Mutating a Nanobody Against a Ribonuclease P Protein

The target was the protein component of ribonuclease P from an unclassified member of the Enterobacteriaceae.

Target sequence: MFSFNLTKNKRLITSDFNLIFKKSNKLNNLYFTILNKKNKIQYSRIGIIISKKIVRKIYIRNRFKRIIREYFRLNQYYFLNRDYIIILNNKNVLKINTFYFKRYLKNIWSSFKKKI

Starting nanobody, numbered sequentially like the target: QVQLQESGGGLVQAGGSLRLSCAASGSIKVMVFAGWYRQAPGKEREQVAGILGHDHTEYADSVKGRFTISRDNDTVYLQMNSLKPEDTAVYYCAALYAENPDDDDADEYWGQGTQVTVSS

Computed backbone of the complex, before any changes:
Amino acid sequence: MFSFNLTKNKRLITSDFNLIFKKSNKLNNLYFTILNKKNKIQYSRIGIIISKKIVRKIYIRNRFKRIIREYFRLNQYYFLNRDYIIILNNKNVLKINTFYFKRYLKNIWSSFKKKI
Amino acid sequence: QVQLQESGGGLVQAGGSLRLSCAASGSIKVMVFAGWYRQAPGKEREQVAGILGHDHTEYADSVKGRFTISRDNDTVYLQMNSLKPEDTAVYYCAALYAENPDDDDADEYWGQGTQVTVSS
Repeated sequence: MFSFNLTKNKRLITSDFNLIFKKSNKLNNLYFTILNKKNKIQYSRIGIIISKKIVRKIYIRNRFKRIIREYFRLNQYYFLNRDYIIILNNKNVLKINTFYFKRYLKNIWSSFKKKI
Repeated sequence: QVQLQESGGGLVQAGGSLRLSCAASGSIKVMVFAGWYRQAPGKEREQVAGILGHDHTEYADSVKGRFTISRDNDTVYLQMNSLKPEDTAVYYCAALYAENPDDDDADEYWGQGTQVTVSS
């Protein structure tokens, strides 16, 4: 029985970040970049990077992280089993509401959905 | 704090080459992105080249095929070939570091700049 909780082992650590930054696949849309790499485990893991210069207020960064983690938590078993890093590095993200934020978030992960 | 220091600027004849270096000190964080930027007198600062991680590069159209960005851990390079007088500018390196993998926030740091002058 799988769990929708985002447990500690489903978050990337520094060594995993370094491996992905060394070599990975990249996709991007208007607001997000996703780096990803095949892993050898039976589940996906997530890391999130948000620039303080682009999103200066910590409560906004924390809100964005919560939305991204919630989307991953609820959809993780529909994605290919990979390690993912989501990078938010476009200042214009502050000009869109939560509805469009979520649409671009779903869009960046759409290429990684498992086939039925 | 991270400090970035550029080197390798100078005076060169058109058609010549320069190699800029950007060394980071004081960092134990992961360098997520690094870029080279330039500003000519009376012009706005523009990105010349960028590298995401170690393997994803991008270039301004004006330098494609002539400039190459590369990275060795925390040192970033810009190889500039076939230099033109219009490449004359102050060149800056900048890098985005992850502060804490568990917190996933990133900070941007800038160097002080190095002058590149291309004579005709």

All structures and binding outcomes described here were computed, and none was measured in the laboratory.

The first variant combined D55E in the nanobody's CDR2 loop with L96G and D105S in CDR3. D55 touched target K23 and hydrogen-bonded to the S24 backbone, L96 lay against target S51, and D105 formed salt bridges with target R61 and K65. The predicted consequence for complex formation was a large loss. No reliable pose emerged, although removing an acid from between basic residues was a plausible cost.

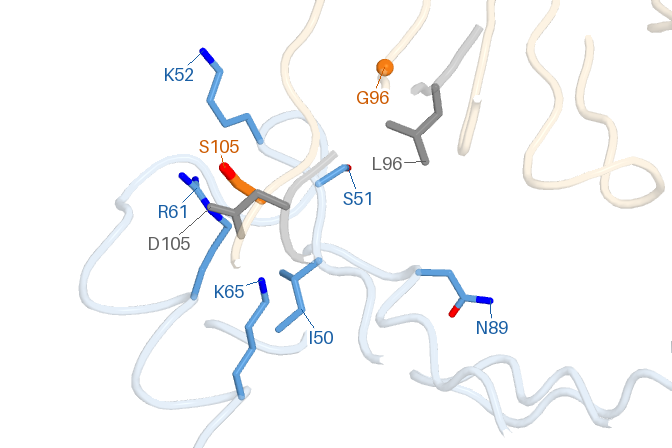
D105S and L96G near target S51, R61 and K65, with old side chains gray, new ones orange and target residues blue. Dashes in these pictures mark polar contacts in a single prediction; the text goes by what most predictions agree on, which may be fewer bonds.

The starting design remained the incumbent, the best so far, and received G53K and L96V. G53, in CDR2, only grazed target F21, while L96 met target S51. Predicted binding strength shrank sharply. The complex could not be modelled with confidence, and neither mutation could be blamed alone.

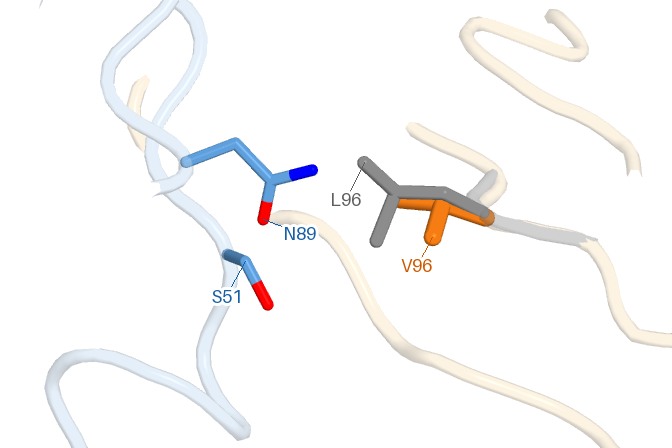
L96V near target S51 and N89, superposed on the incumbent's pose.

G53V was paired with D102G, which removed a CDR3 acid at the fringe of target R69. So mutated, the nanobody was expected to bind far less strongly. Its placement was again uncertain. Glycine fits spaces and backbone angles that valine cannot, which may have mattered beside target F21.

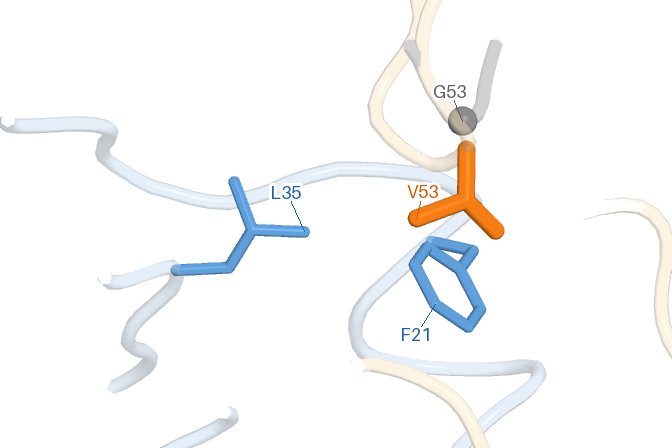
G53V near target F21 and L35, superposed on the incumbent's pose.

P101V and D104E both altered CDR3. P101 rested on target T14 and F17. D104 lay against target I48 and K65, made a backbone hydrogen bond with I50 and formed a salt bridge with R69. In predicted binding this variant far outperformed the incumbent and replaced it. V101 additionally reached target I13, while E104 kept the aspartate's contacts. Better nonpolar coverage and a longer reach for the acid may both have contributed.

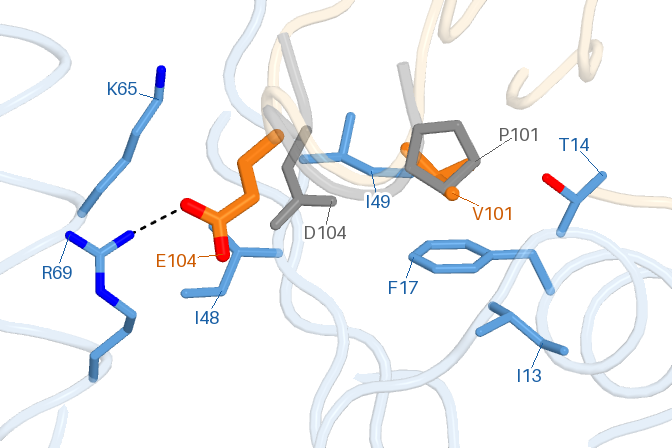
P101V and D104E among target I13, T14, F17, I48, K65 and R69.

Next came D55A, L96F and V101T, at positions touching target K23 and S24, target S51, and the target's I13, T14 and F17 patch, respectively. They left the modelled hold much looser, with no dependable pose. Threonine resembles valine in shape, but its hydroxyl may have suited that largely nonpolar patch poorly; the other mutations could equally have been responsible.

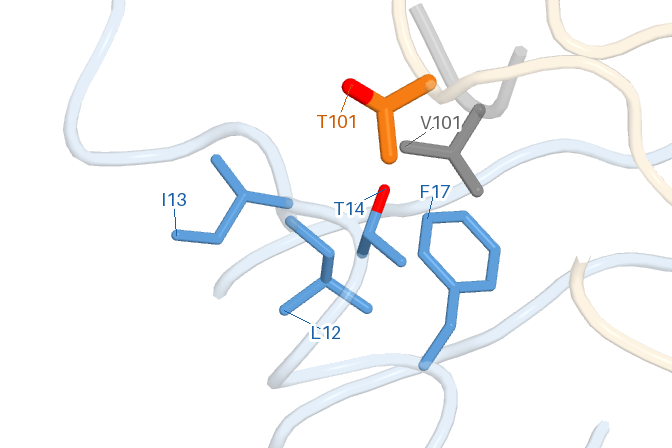
V101T beside target L12, I13, T14 and F17.

H54Y, D55E and A98L were tried together. H54 hydrogen-bonded to the backbone of target F21 and touched K22, D55 met target K23 and S24, and A98 in CDR3 scarcely reached target I49. According to the model, this set likely enhanced binding, and it became the incumbent. Y54 kept the bond between backbones and leaned on target F21 and K22, E55 preserved the aspartate's contacts, and L98 settled against target F17 and I49. Nanobody D102 also gained a backbone hydrogen bond to target R11. Fuller burial of the target's phenylalanines was a reasonable explanation.

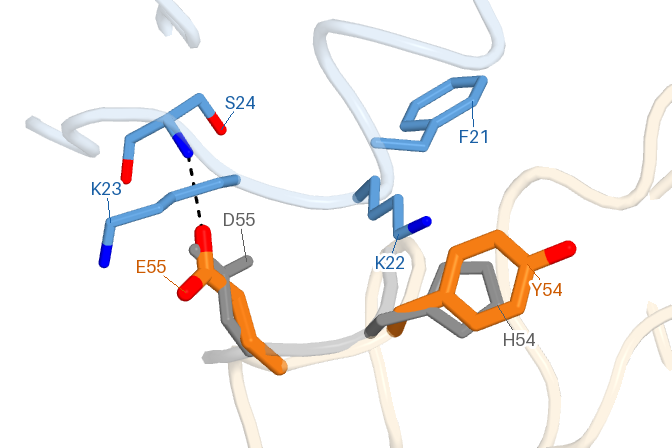
H54Y and D55E along target F21, K22, K23 and S24.

V30L changed a CDR1 residue resting on target F21, and was joined by G53L, also near F21, and L96M, at target S51. The computed result was a large loss of binding. Yet L30 added target F17, L53 contacted F21 and L35, and M96 retained S51. These contacts did not explain the loss, though strain from filling the glycine position was possible.

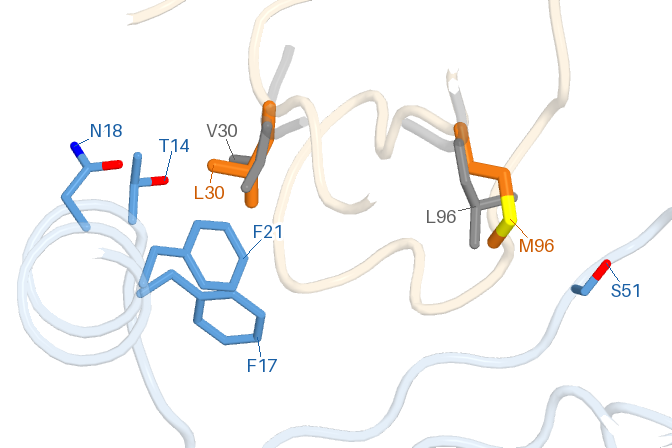
V30L and L96M near target F17, F21 and S51.

E55Q neutralized the residue beside target K23 and S24, while D102E lengthened the one whose backbone bonded to target R11. Predicted binding persisted at about the same strength, and the incumbent stayed. Both positions kept their contacts, suggesting that charge at 55 and side-chain length at 102 mattered little.

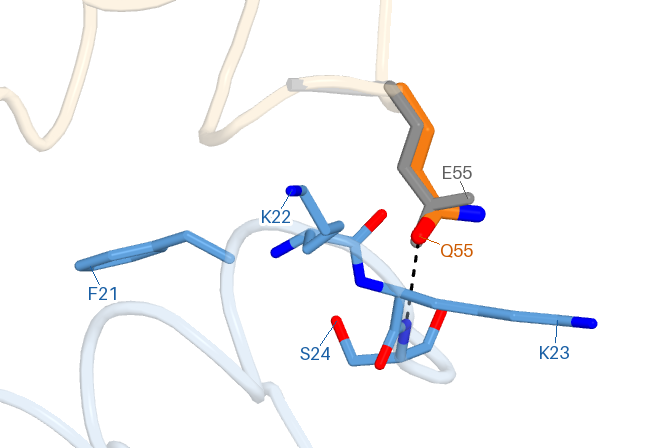
E55Q beside target K23 and S24.

The next variant carried V30I, F33K and D103T. V30 touched target F21, F33 in CDR1 had no consistent partner, and D103 bonded through its backbone to target K65. The nanobody was predicted to bind more strongly, and all three mutations were carried forward. I30 spanned target T14, F17 and F21, K33 just reached target N89, and T103 kept the backbone bond. Nanobody E104 exchanged its hydrogen bond to target I50 for bonds to I48 and K65, and L98 lost target I49. The wider nonpolar reach of I30 may have helped, but it was not tested alone.

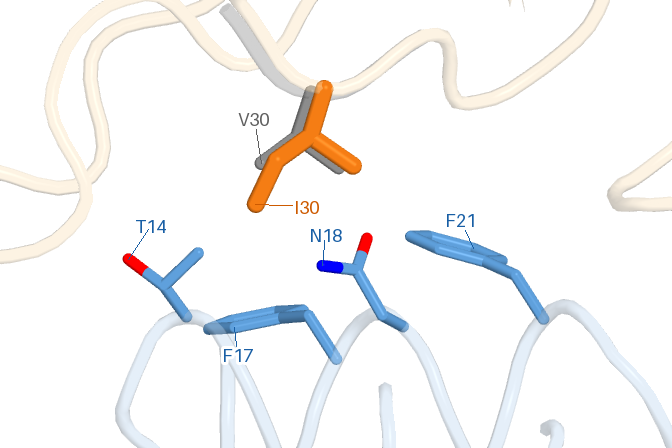
V30I beside target T14, F17 and F21.

L52I, T103F and D107P followed. L52 in CDR2 nestled against target K26, L35 and I87, T103 bonded to target K65, and D107 in CDR3 lay along target K52. In the model, this variant underperformed the incumbent. F103 and P107 retained their partners, but I52 kept only target L35, and nanobody V101 slipped off target I13 and T14. Isoleucine branches closer to the backbone than leucine and perhaps fitted this surface less well.

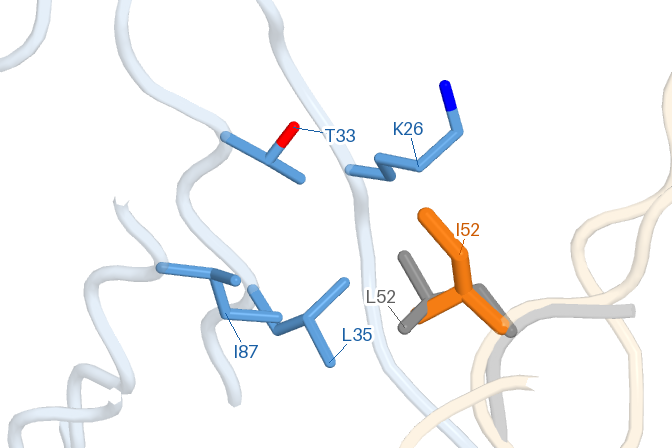
L52I near target K26, T33, L35 and I87.

K33R, L52Y and G53S altered residues lying near target N89, against target K26, L35 and I87, and at the edge of target F21, respectively. They left the predicted hold much looser. R33 and Y52 both hydrogen-bonded to target N89, Y52 traded L35 for T33, and S53 pressed on F21. The new polar bonds apparently failed to offset the altered packing or the loss of glycine.

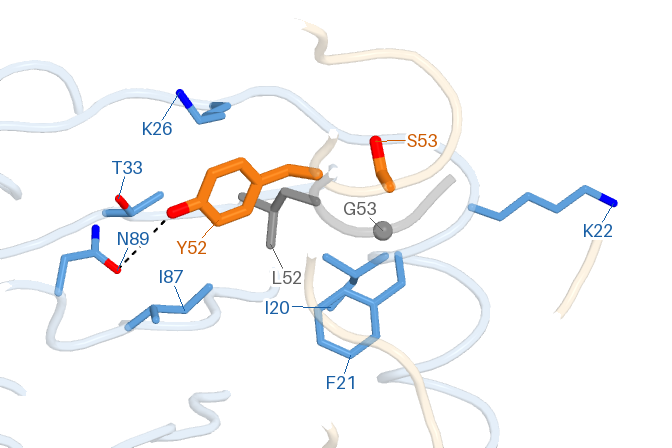
L52Y and G53S near target F21, K26, T33, I87 and N89.

E55Y and E104L each removed an acid. E55 met target K23 and S24, while E104 by now formed salt bridges with target R11 and R69 besides contacting I48 and K65. The model indicated that the pair likely diminished binding. Y55 found no lasting partner, and L104 kept contact with I48 and K65 but lost the salt bridges. Leucine cannot balance the charge of arginines, a probable part of the cost.

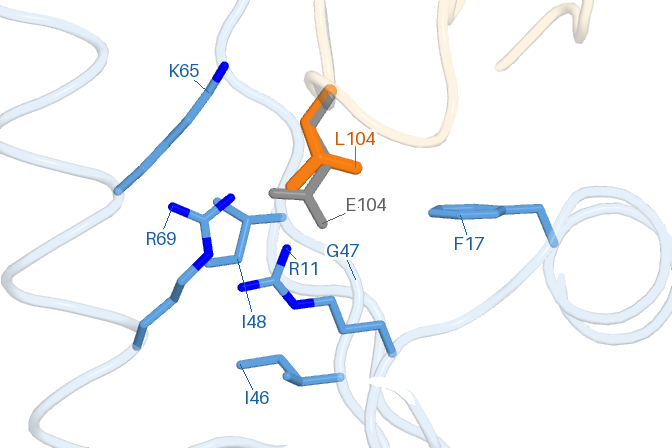
E104L among target R11, I48, K65 and R69.

G53Y, E104I and D107W changed the glycine near target F21, the acid between target R11 and R69, and the residue along target K52. The predicted effect on complex formation was a large loss, and no trustworthy pose was found. Crowding at 53 and the removal of negative charge were both plausible causes.

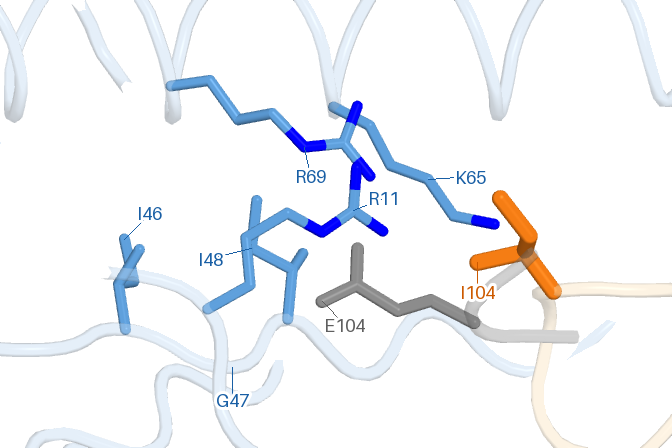
E104I near target R11, I48, K65 and R69, superposed on the incumbent's pose.

V32A, Y54D and D105G all shortened side chains. V32 in CDR1 touched target F21 and I49, Y54 lay on target F21 and K22, and D105 paired with target K65. Computed binding strength shrank. D54 kept the tyrosine's partners, but A32 no longer reached I49 and G105 lost the salt bridge. Thinner packing and weaker charge pairing probably shared the blame.

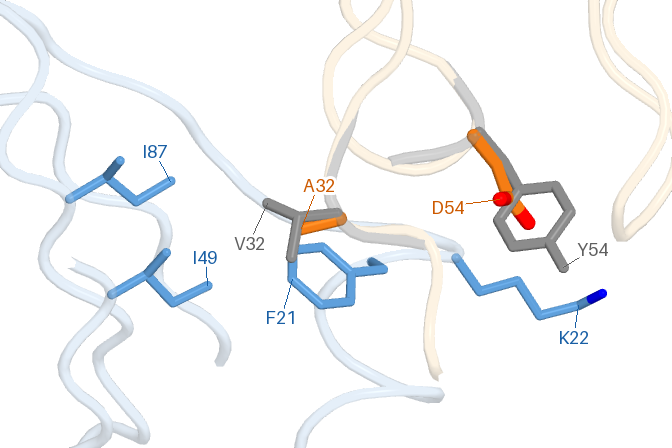
V32A and Y54D near target F21, K22 and I49.

L52N, Y54F and L98R replaced residues resting on target K26, L35 and I87, on target F21 and K22, and on target F17, respectively. This nanobody was expected to bind far less strongly, and its position could not be established. Placing polar groups where leucines had covered nonpolar surface seemed the likeliest cause.

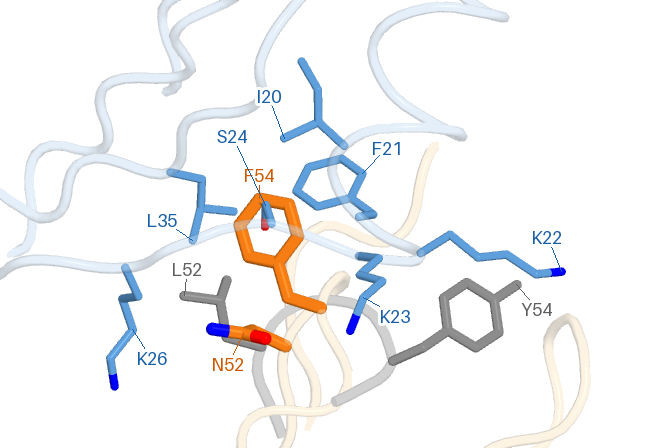
L52N and Y54F near target F21, K22, K26 and L35, superposed on the incumbent's pose.

M31L changed a CDR1 residue that only brushed target F21, and E55D restored the original acid beside target K23 and S24. Predicted binding paralleled that of the incumbent, which was retained. Both positions kept their contacts, suggesting that either acid could serve at 55.

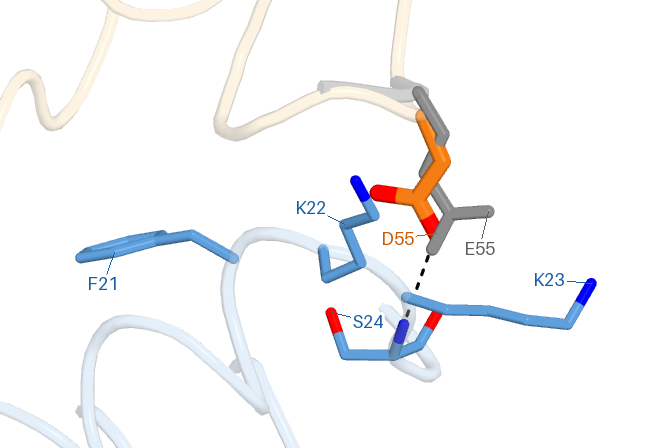
E55D beside target K23 and S24.

Y54F removed the hydroxyl from the ring on target F21 and K22, and L96D put an acid against target S51. The modelled hold remained about as it was, so neither was adopted. F54 reproduced the tyrosine's contacts, implying that the hydroxyl was dispensable. D96 hydrogen-bonded to S51, perhaps compensating for the leucine's packing, and nanobody D105 regained its salt bridge with target R61.

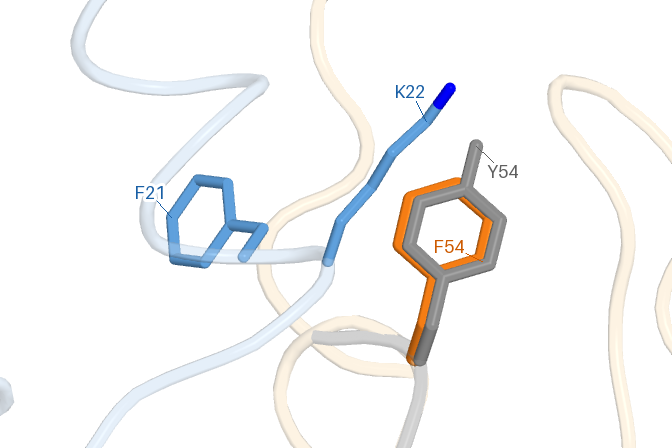
Y54F beside target F21 and K22.

H56Q, L98I and T103W were then combined. H56 in CDR2 bonded to the backbone of target S24 and touched K26, L98 rested on target F17, and T103 bonded to target K65. By the model's account, binding likely diminished greatly. I98 added target I49, but W103 contacted F17 and gave up the K65 bond, and both Q56 and nanobody E55 lost their bonds to S24. Extra nonpolar contact seemingly could not replace these anchors.

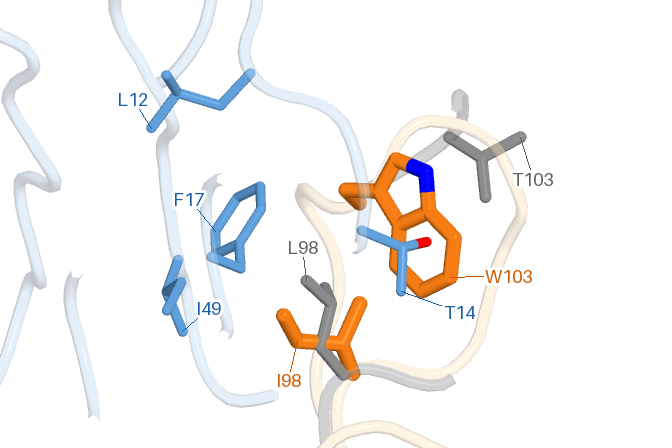
T103W and L98I near target F17 and I49, with the incumbent superposed on the variant's pose.

I30F, M31A and E55W altered the residue spanning target T14, F17 and F21, its neighbor at the edge of F21, and the acid beside target K23 and S24. The predicted consequence was a large loss of binding. F30 and A31 kept their partners, but W55 left K23 and S24 to bond with the target K22 backbone, and nanobody L52 lost target I87. The bulky rings may have shifted the loops.

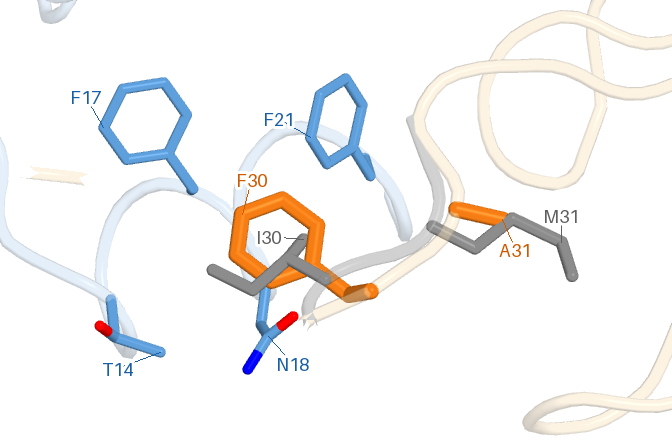
I30F and M31A near target T14, F17 and F21.

The best design overall carried V30I, F33K, H54Y, D55E, A98L, P101V, D103T and D104E. Its interface was modelled with confidence, and its predicted binding far exceeded that of the starting nanobody.

Final sequence: QVQLQESGGGLVQAGGSLRLSCAASGSIKIMVKAGWYRQAPGKEREQVAGILGYEHTEYADSVKGRFTISRDNDTVYLQMNSLKPEDTAVYYCAALYLENVDTEDADEYWGQGTQVTVSS

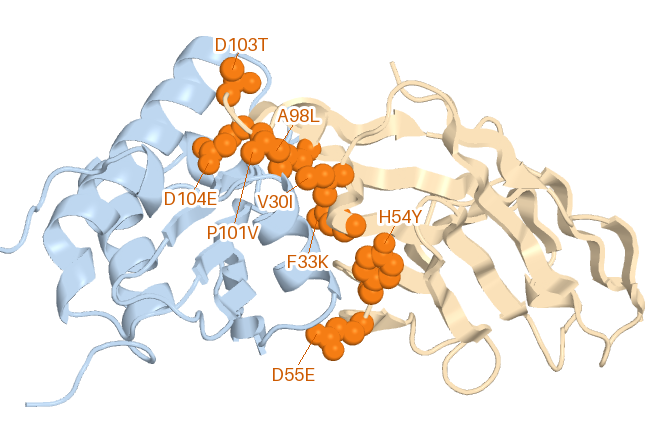
The final complex, with the target pale blue, the nanobody pale orange and side chains that differ from the start as orange spheres.

The predictions favored a binder that covered the target's nonpolar surface while supplying acids to its basic residues, although mutations always came in groups and individual roles remained inferences. Target I13, T14, F17, F21 and I49 were best served by medium aliphatic side chains, namely nanobody I30, V32, L98 and V101, with tyrosine or phenylalanine at 54. Leucine was preferred at 52, against target K26, L35 and I87. Nanobody H56 and a modest polar residue at 55, whether aspartate, glutamate or glutamine, held the target S24 backbone. In CDR3, the predictions favored E104 between target R11 and R69, D105 at target K65, and backbone hydrogen bonds from 102, 103 and 106, with D107 and E108 lying along target K52 and K53.

The predictions argued against stripping the charge from 104 or 105 and against large rings at 55 or 103. Above all they favored keeping glycine at 53, since every variant that replaced it fared far worse, even when the new side chain made additional contacts.